User: The target is pyridoxamine 5'-phosphate oxidase from Gammaproteobacteria.

Target sequence: MSEFYTPTQRKLQDEYNTRDLADHVAAAIVVDELADPHIEFIVARNMFFLSTVDENGFPSCSYKGGAPGFIRILNPNTLVFPNYDGNGMFMSQGNIAATSKVGLLFINFEVPQRIRLRGTAKLLHDGPMVESYPGALTVTEISIEKVWINCARYVHRMEPKGGLSSFLPREDGTYKIAPWKRIDVLQEGITKSERKEAEAIGLITLEEYAEMEALGEVK

Starting nanobody, numbered sequentially: EVQLVESGGGLVQPGGSLRLSCAASGRISIGLTMGWFRQAPGQEREFVALIYLGDGYTDYSDSAKGRFTISRDNAKNTVYLQMNSLKPEDTGVYFCAASHRGLERPSYWGQGTQVTVSS

Here is the predicted structure of the unmutated complex.
Amino acid sequence: MSEFYTPTQRKLQDEYNTRDLADHVAAAIVVDELADPHIEFIVARNMFFLSTVDENGFPSCSYKGGAPGFIRILNPNTLVFPNYDGNGMFMSQGNIAATSKVGLLFINFEVPQRIRLRGTAKLLHDGPMVESYPGALTVTEISIEKVWINCARYVHRMEPKGGLSSFLPREDGTYKIAPWKRIDVLQEGITKSERKEAEAIGLITLEEYAEMEALGEVK
Amino acid sequence: EVQLVESGGGLVQPGGSLRLSCAASGRISIGLTMGWFRQAPGQEREFVALIYLGDGYTDYSDSAKGRFTISRDNAKNTVYLQMNSLKPEDTGVYFCAASHRGLERPSYWGQGTQVTVSS
Repeated sequence: MSEFYTPTQRKLQDEYNTRDLADHVAAAIVVDELADPHIEFIVARNMFFLSTVDENGFPSCSYKGGAPGFIRILNPNTLVFPNYDGNGMFMSQGNIAATSKVGLLFINFEVPQRIRLRGTAKLLHDGPMVESYPGALTVTEISIEKVWINCARYVHRMEPKGGLSSFLPREDGTYKIAPWKRIDVLQEGITKSERKEAEAIGLITLEEYAEMEALGEVK
Repeated sequence: EVQLVESGGGLVQPGGSLRLSCAASGRISIGLTMGWFRQAPGQEREFVALIYLGDGYTDYSDSAKGRFTISRDNAKNTVYLQMNSLKPEDTGVYFCAASHRGLERPSYWGQGTQVTVSS
């Protein structure tokens, strides 16, 4: 019993008479290591969605952005990506540390295609791999268990409007201060050097921040 | 569908330097890992260095670390191996290699370029 499908998924396949189709599809597209087309697609992404599960069984879905190439394929069963500075909540990282199972969705909106991947993740907190990603706090390493190309039938065709986020870390590992760290009521919760930078640029109110977000002008 | 052409090999005295080049053509993507292996007579090819074209991540064998530097020129699809403080044991044929799947099992190889370190 090689199980890409769970018993409940199988029950639904039987109820809707799709079991034979599901078996043929899995045999055709589901593999347990990356092939060259998967790698070519994945490494070209500047973002993906990361799914994790907390200790209470709730799923989380997170956007992970980076420059193309920020996802590294170490071998056909292992990929890594950096965890950049964030809002201090550590949602995805905490879930990985506690439950380890992850799902990734890679998607291309310009030429609609998507690849799904699942595996077991761990965090690297120090060492050469972390040091090789300027600005990274940690690195997520994924042992890949299954990868498959999903049908892109409902993926809307879109074009990027702008370039990469200016908030990606610089080559020296420093960051542009996040606009939310300039919010006046949050100043007690950030570092002294961050507070100095926020004050130098100019503090903003929560209302001003919300207006900037509504206009797509948070830079 | 990647072709690799090495250059820059030659004869050099111990302690000297050489710079190898590897020009790639064909289907080049940022997911390509490129690197160098070397082979002394009667020996198996051994890993020397790699560079990931995506973000420039590099790794080195223990014997290369500190003496050799791998780098890239994306505009020319070319990877370089700067070899300093060369020793007689560095003698061999240096092969450029590439793969989209890491360099554990390279998919593409160049023809090789001879490096000889002797007085």

Reply: All structures and binding effects here come from computation, not measurement.

User: What does the first round, Gly31Ala + Arg101Gln in the nanobody, do?

Reply: Neither old residue, in CDR1 and CDR3 respectively, has assignable contacts, because the starting design cannot be reliably placed. The variant is a better predicted binder and becomes the incumbent. Ala31 sits against the target's helical Ile39, Glu40 and Val43. Gln101 hydrogen-bonds to target Asp36 and the Leu34 backbone, and touches Ile39 and Pro76. Alanine's methyl plausibly suits that partly hydrophobic patch, but this round cannot separate the two changes.

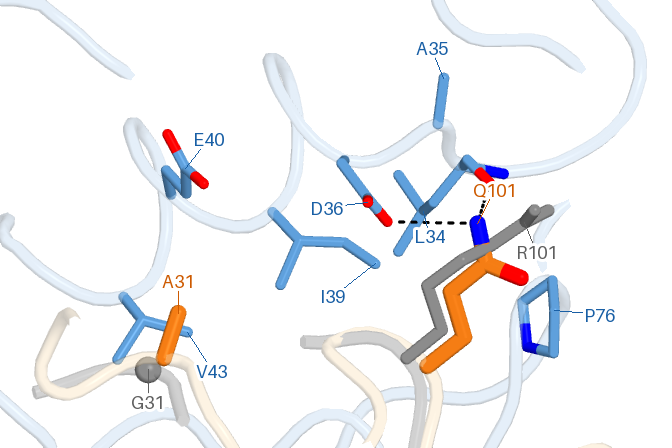
Gly31Ala + Arg101Gln near target Leu34, Asp36, Ile39, Glu40 and Val43, with old side chains gray, new ones orange and target residues blue. Only one of the repeated predictions is pictured each time, with dashes for its possible hydrogen bonds; some don't hold up in repeat predictions, and the text doesn't count them.

User: Next is Tyr57Phe in CDR2, where the tyrosine rests against target Arg72 and Ser132.

Reply: Computed binding goes up, and Phe57 is kept. It has the same partners, suggesting that the hydroxyl is dispensable. Meanwhile, the nanobody's Gln101 gains contact with target Asn75 and loses Ile39 and its Asp36 hydrogen bond. These contacts don't clearly explain the gain.

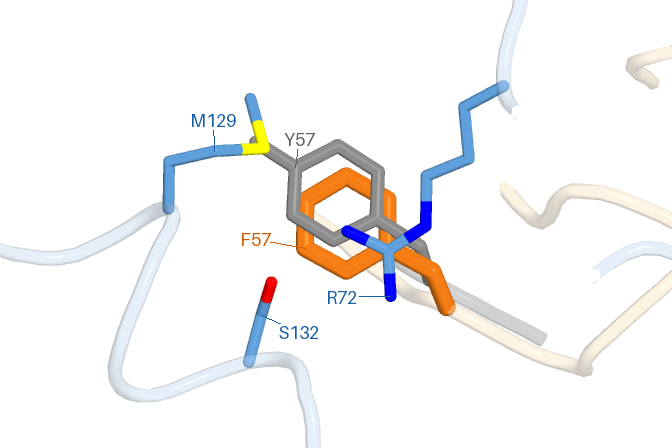
Tyr57Phe beside target Arg72, Met129 and Ser132.

User: And Tyr52Met? This CDR2 tyrosine touches target Arg72 and hydrogen-bonds to the Ile73 backbone.

Reply: It is predicted to improve binding and joins the incumbent. Met52 keeps the Arg72 contact without the backbone bond, while the nanobody's Gln101 regains its bond to target Asp36 and leaves Asn75. A flexible, nonpolar side chain may fit more easily along the arginine's hydrocarbon stem.

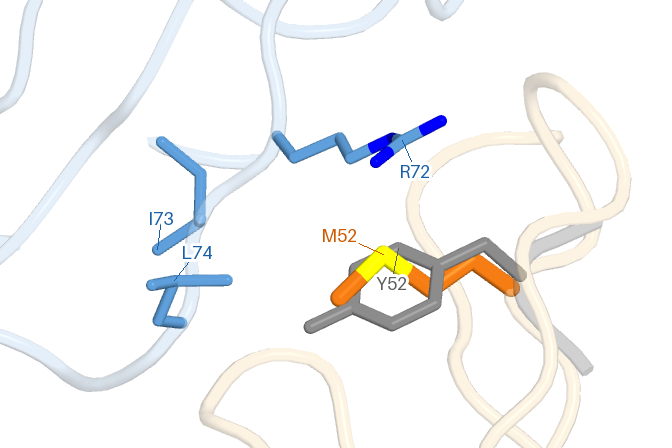
Tyr52Met beside target Arg72, Ile73 and Leu74.

User: What about Ser29Arg in CDR1? The serine only grazes target Glu40.

Reply: This is a much poorer predicted binder, with no dependable placement, so Ser29 stays. Arginine might seem a natural partner for glutamate, but its bulk may disturb the loop, whose Arg27 already pairs with that target residue.

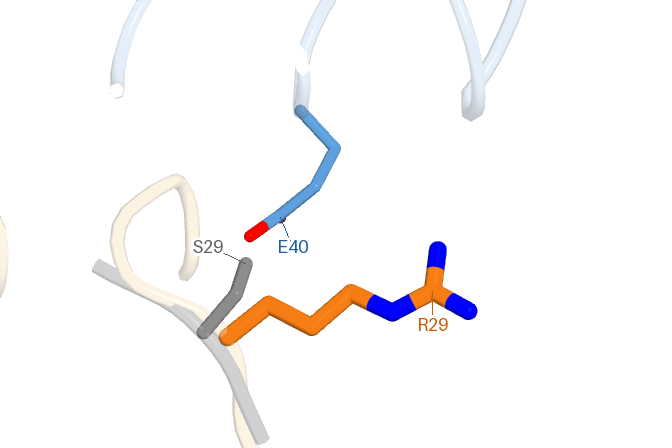
Ser29Arg near target Glu40.

User: Arg27Phe changes that CDR1 arginine, which forms a salt bridge with target Glu40. What happens?

Reply: Computed binding drops sharply, and the pose becomes uncertain. Phenylalanine cannot pair with a carboxylate, so the lost charge is the likely cause. Arg27 remains.

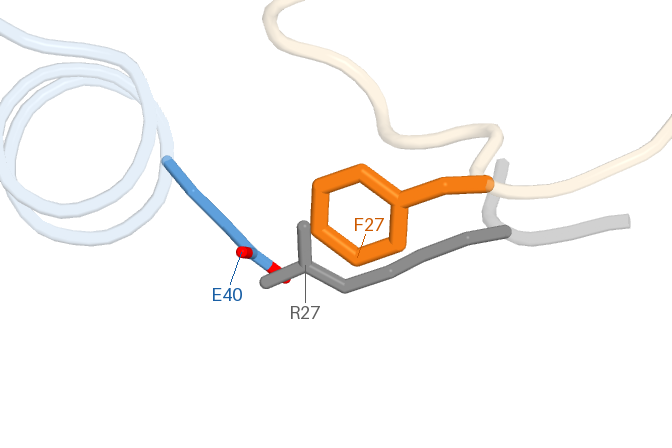
Arg27Phe near target Glu40.

User: How does Ala31Pro fare? The alanine lies against target Ile39, Glu40 and Val43.

Reply: It is predicted to impair binding severely, leaving no trustworthy pose, and is dropped. Proline is fairly small, but it restricts the backbone and removes an amide hydrogen, which could reshape CDR1 where it meets the helix.

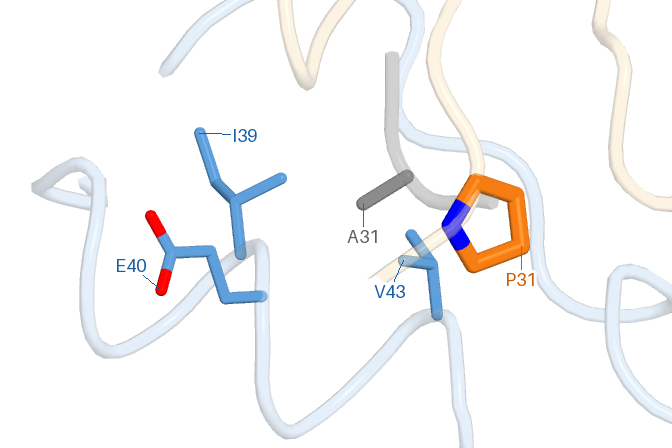
Ala31Pro against target Ile39, Glu40 and Val43.

User: Now Ala31Phe + His100Phe. Ala31 has those same contacts, while His100 in CDR3 touches target Asp36, Ile39 and Glu40, hydrogen-bonding to both acids.

Reply: The pair makes a far poorer predicted binder that cannot be placed with confidence, so the incumbent stands. A ring at 31 may crowd the helix, and Phe100 gives up histidine's hydrogen bonds. This round alone cannot assign the blame.

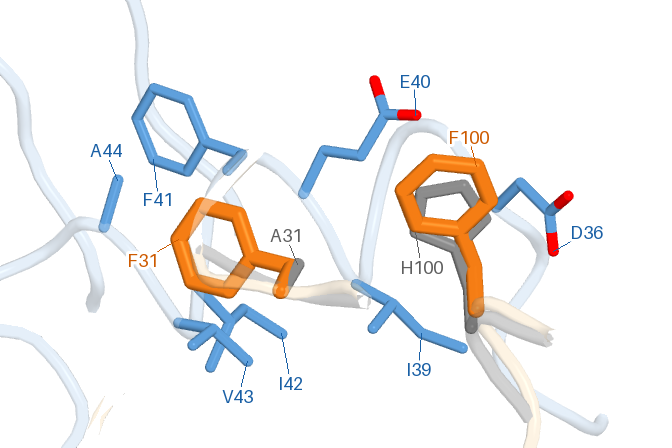
Ala31Phe + His100Phe laid onto the incumbent's pose, beside target Asp36 and Ile39 through Ala44.

User: What comes of Asp55Ser in CDR2? The aspartate touches target Gly69 and forms a salt bridge with Arg72.

Reply: Computed binding falls steeply, with no reliable pose, and Asp55 is retained. Serine is shorter and neutral, so it probably cannot replace the charge pairing with the target's arginine.

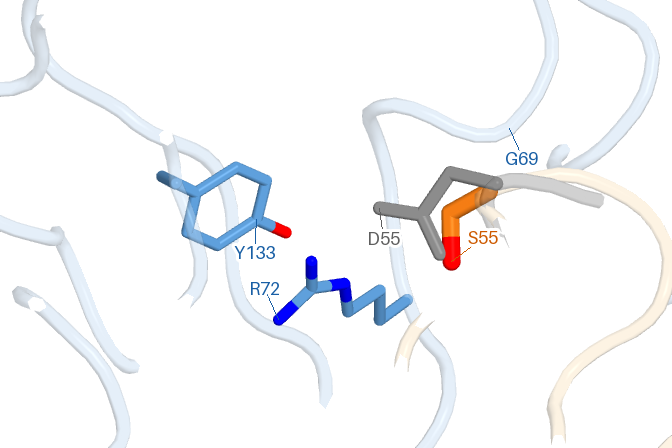
Asp55Ser near target Gly69, Arg72 and Tyr133.

User: And Phe57Glu, where the ring lies against target Arg72 and Ser132?

Reply: Predicted binding is greatly impaired and the placement is uncertain, so Phe57 stays. Although glutamate could in principle pair with target Arg72, it removes a broad, flat surface and adds negative charge near the nanobody's own Asp55. Either could be costly.

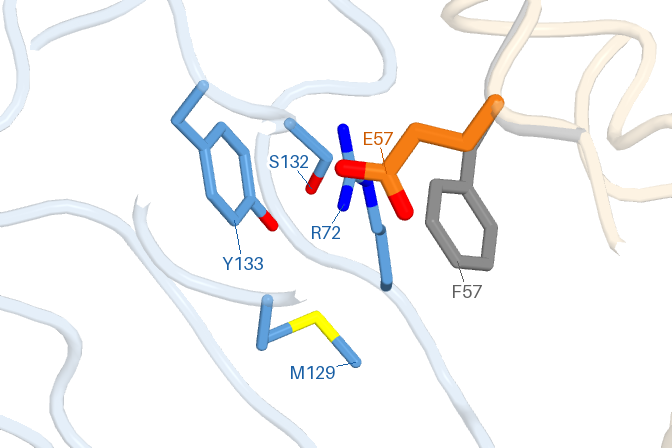
Phe57Glu laid onto the incumbent's pose, near target Arg72, Met129, Ser132 and Tyr133.

User: Ala31Gly + Met52Tyr restores two starting residues. Ala31 meets target Ile39, Glu40 and Val43, and Met52 meets Arg72. What follows?

Reply: Computed binding goes far down, no convincing pose emerges, and both changes are discarded. Earlier incumbents docked with Tyr52, so suspicion falls mainly on Gly31, which loses the methyl and loosens the backbone. That change is not tested alone, however.

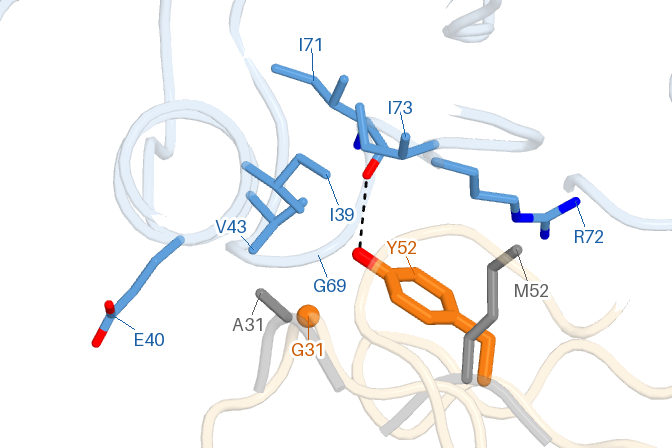
Ala31Gly + Met52Tyr near target Ile39, Glu40, Val43, Arg72 and Ile73.

User: What about Met52His, at that same contact with target Arg72?

Reply: The result is a much poorer predicted binder without a settled pose, so Met52 remains. Histidine is compact and polar, and may lack the reach and nonpolar surface that both methionine and tyrosine offer the arginine.

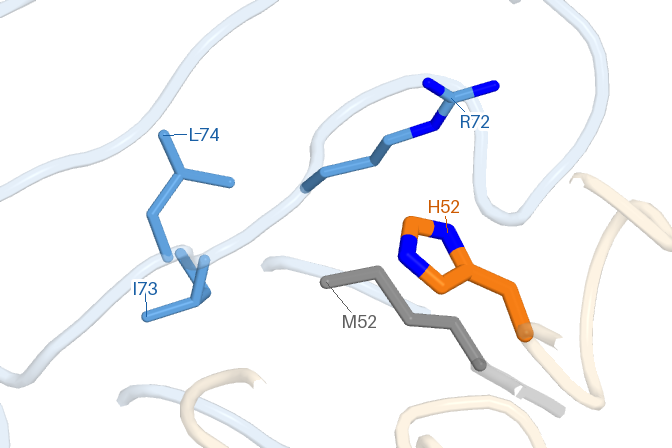
Met52His beside target Arg72, Ile73 and Leu74.

User: Next is His100Phe + Gln101Arg. His100 touches target Asp36, Ile39 and Glu40, hydrogen-bonding to the acids. Gln101 bonds to Asp36 and touches Pro76.

Reply: Together they are predicted to improve binding, giving a new incumbent. Phe100 covers the same target residues without the hydrogen bonds. Arg101 forms salt bridges with target Glu33 and Asp36, hydrogen-bonds to the Leu34 backbone, and rests against Asp36 and Pro76. A positive charge plausibly suits this acidic patch, though neither change can be credited alone. Since the starting design also has Arg101, the first round's gain now looks more likely to come from Ala31.

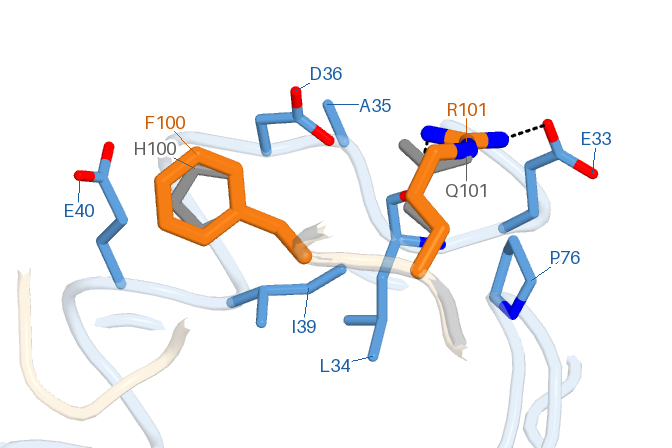
His100Phe + Gln101Arg among target Glu33, Leu34, Asp36, Ile39, Glu40 and Pro76.

User: How about Arg27Lys + Phe57Tyr? Arg27 pairs with target Glu40, and Phe57 contacts Arg72 and Ser132.

Reply: Computed binding is essentially unchanged, and the incumbent keeps its place. Lys27 preserves the salt bridge, while Tyr57 keeps the ring's contacts and adds target Met129. A positive charge at 27 and an aromatic ring at 57 seem to be what matters, although opposing effects could be cancelling.

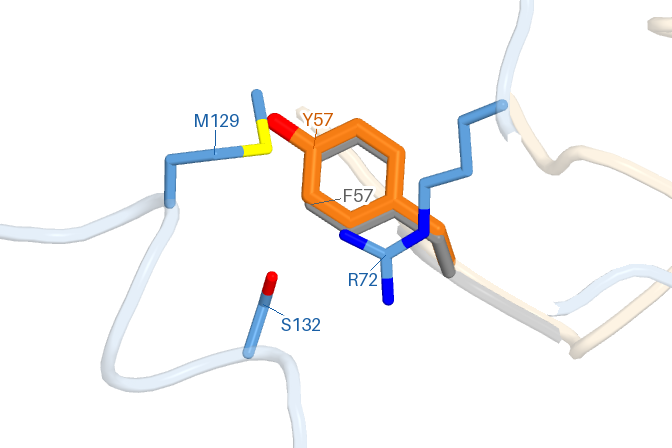
Phe57Tyr beside target Arg72, Met129 and Ser132.

User: What does Ala31Tyr do at the contact with target Ile39, Glu40 and Val43?

Reply: It is predicted to impair binding heavily, with no credible pose, so Ala31 stays. There is probably too little room for a ring against the helix. With Phe100 now accommodated, this also points to Phe31 as the trouble in Ala31Phe + His100Phe.

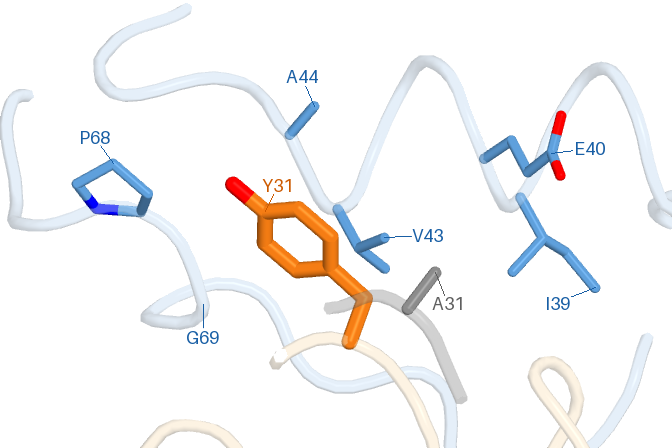
Ala31Tyr near target Ile39, Glu40, Val43, Ala44 and Pro68.

User: And Ser29Gly + Gly102Glu? Ser29 brushes target Glu40, and Gly102 in CDR3 makes only slight contact with Leu74.

Reply: This variant is a far poorer predicted binder, cannot be reliably docked, and is set aside. Such light contacts don't explain the loss. Gly29 might loosen CDR1, or Glu102 might strain CDR3 and bring negative charge toward an acidic surface.

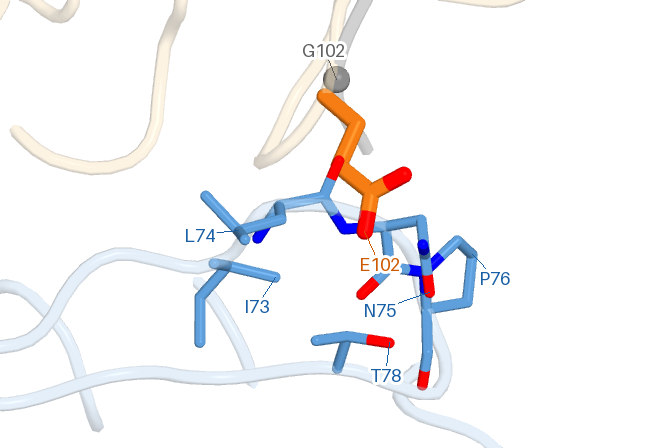
Gly102Glu laid onto the incumbent's pose, near target Leu74, Asn75 and Pro76.

User: What about Asp55Asn, where the aspartate touches target Gly69 and pairs with Arg72?

Reply: Computed binding goes down a long way and the pose is unresolved, so Asp55 is kept. Asparagine has nearly aspartate's shape without its charge. Taken with the serine result, this strongly suggests that the salt bridge matters.

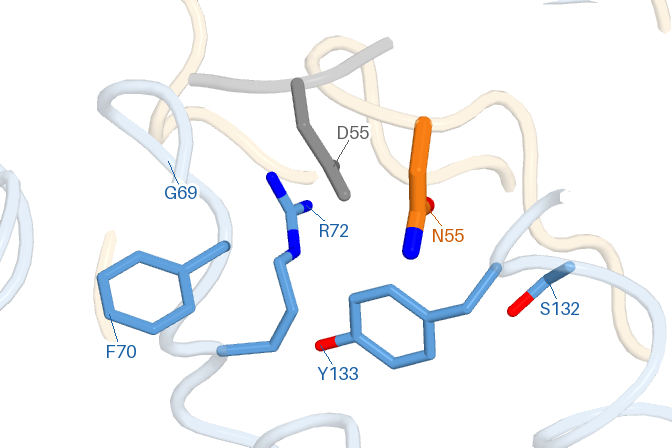
Asp55Asn near target Gly69, Arg72 and Ser132.

User: How does Ser29Arg + Arg101Ser fare? Ser29 skims target Glu40. Arg101 pairs with Glu33 and Asp36, bonds to the Leu34 backbone and touches Pro76.

Reply: Predicted binding is badly impaired, with no secure pose, and the incumbent holds. Serine is probably too short to replace Arg101's contacts, but Ser29Arg already causes a large loss alone, so the cost of Ser101 is unknown.

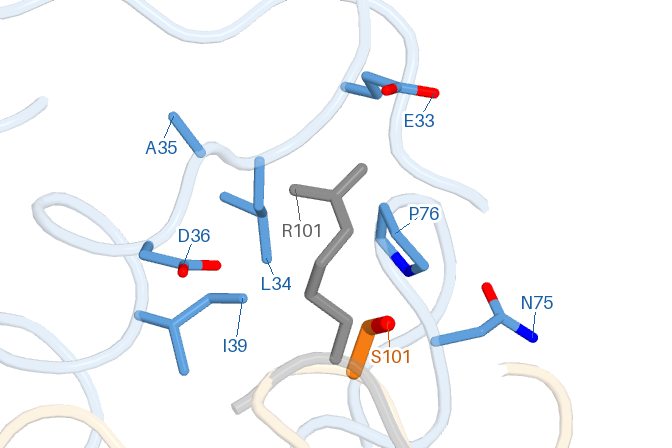
Arg101Ser laid onto the incumbent's pose, near target Glu33, Leu34, Asp36 and Pro76.

User: Which design is best overall?

Reply: The incumbent from round twelve is a far better predicted binder than the start and has a confidently modelled interface. It carries Gly31Ala + Tyr52Met + Tyr57Phe + His100Phe, with position 101 back at its original arginine.

Final sequence: EVQLVESGGGLVQPGGSLRLSCAASGRISIALTMGWFRQAPGQEREFVALIMLGDGFTDYSDSAKGRFTISRDNAKNTVYLQMNSLKPEDTGVYFCAASFRGLERPSYWGQGTQVTVSS

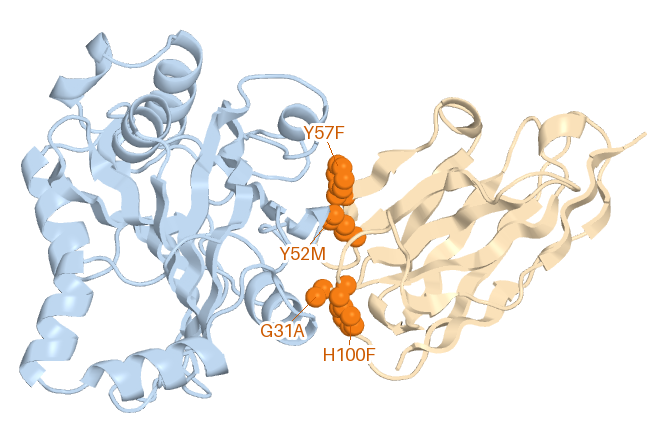
The whole final complex, with the target pale blue, the nanobody pale orange and side chains that differ from the start as orange spheres.

User: What does this target want from a binder?

Reply: The predictions favor positive charges facing the target's acidic stretch: nanobody Arg27, or probably lysine, at Glu40, and Arg101 at Glu33 and Asp36. Between them, they favor nonpolar contact with the target helix, from nanobody Ile30 at Val43 and nearby Pro68, a small Ala31 at Ile39, Glu40 and Val43, and Phe100, supported in combination with Arg101, at Asp36, Ile39 and Glu40. Around target Arg72, they favor a negative Asp55, a flexible nonpolar Met52 and an aromatic ring at 57 that also reaches target Ser132.

In the nanobody, the predictions argue against removing the charge at 27 or 55, and against proline, aromatic rings and probably glycine at 31. They also disfavor arginine at 29, histidine at 52 and glutamate at 57, so an opposite charge nearby on the target is not enough to justify a charged side chain.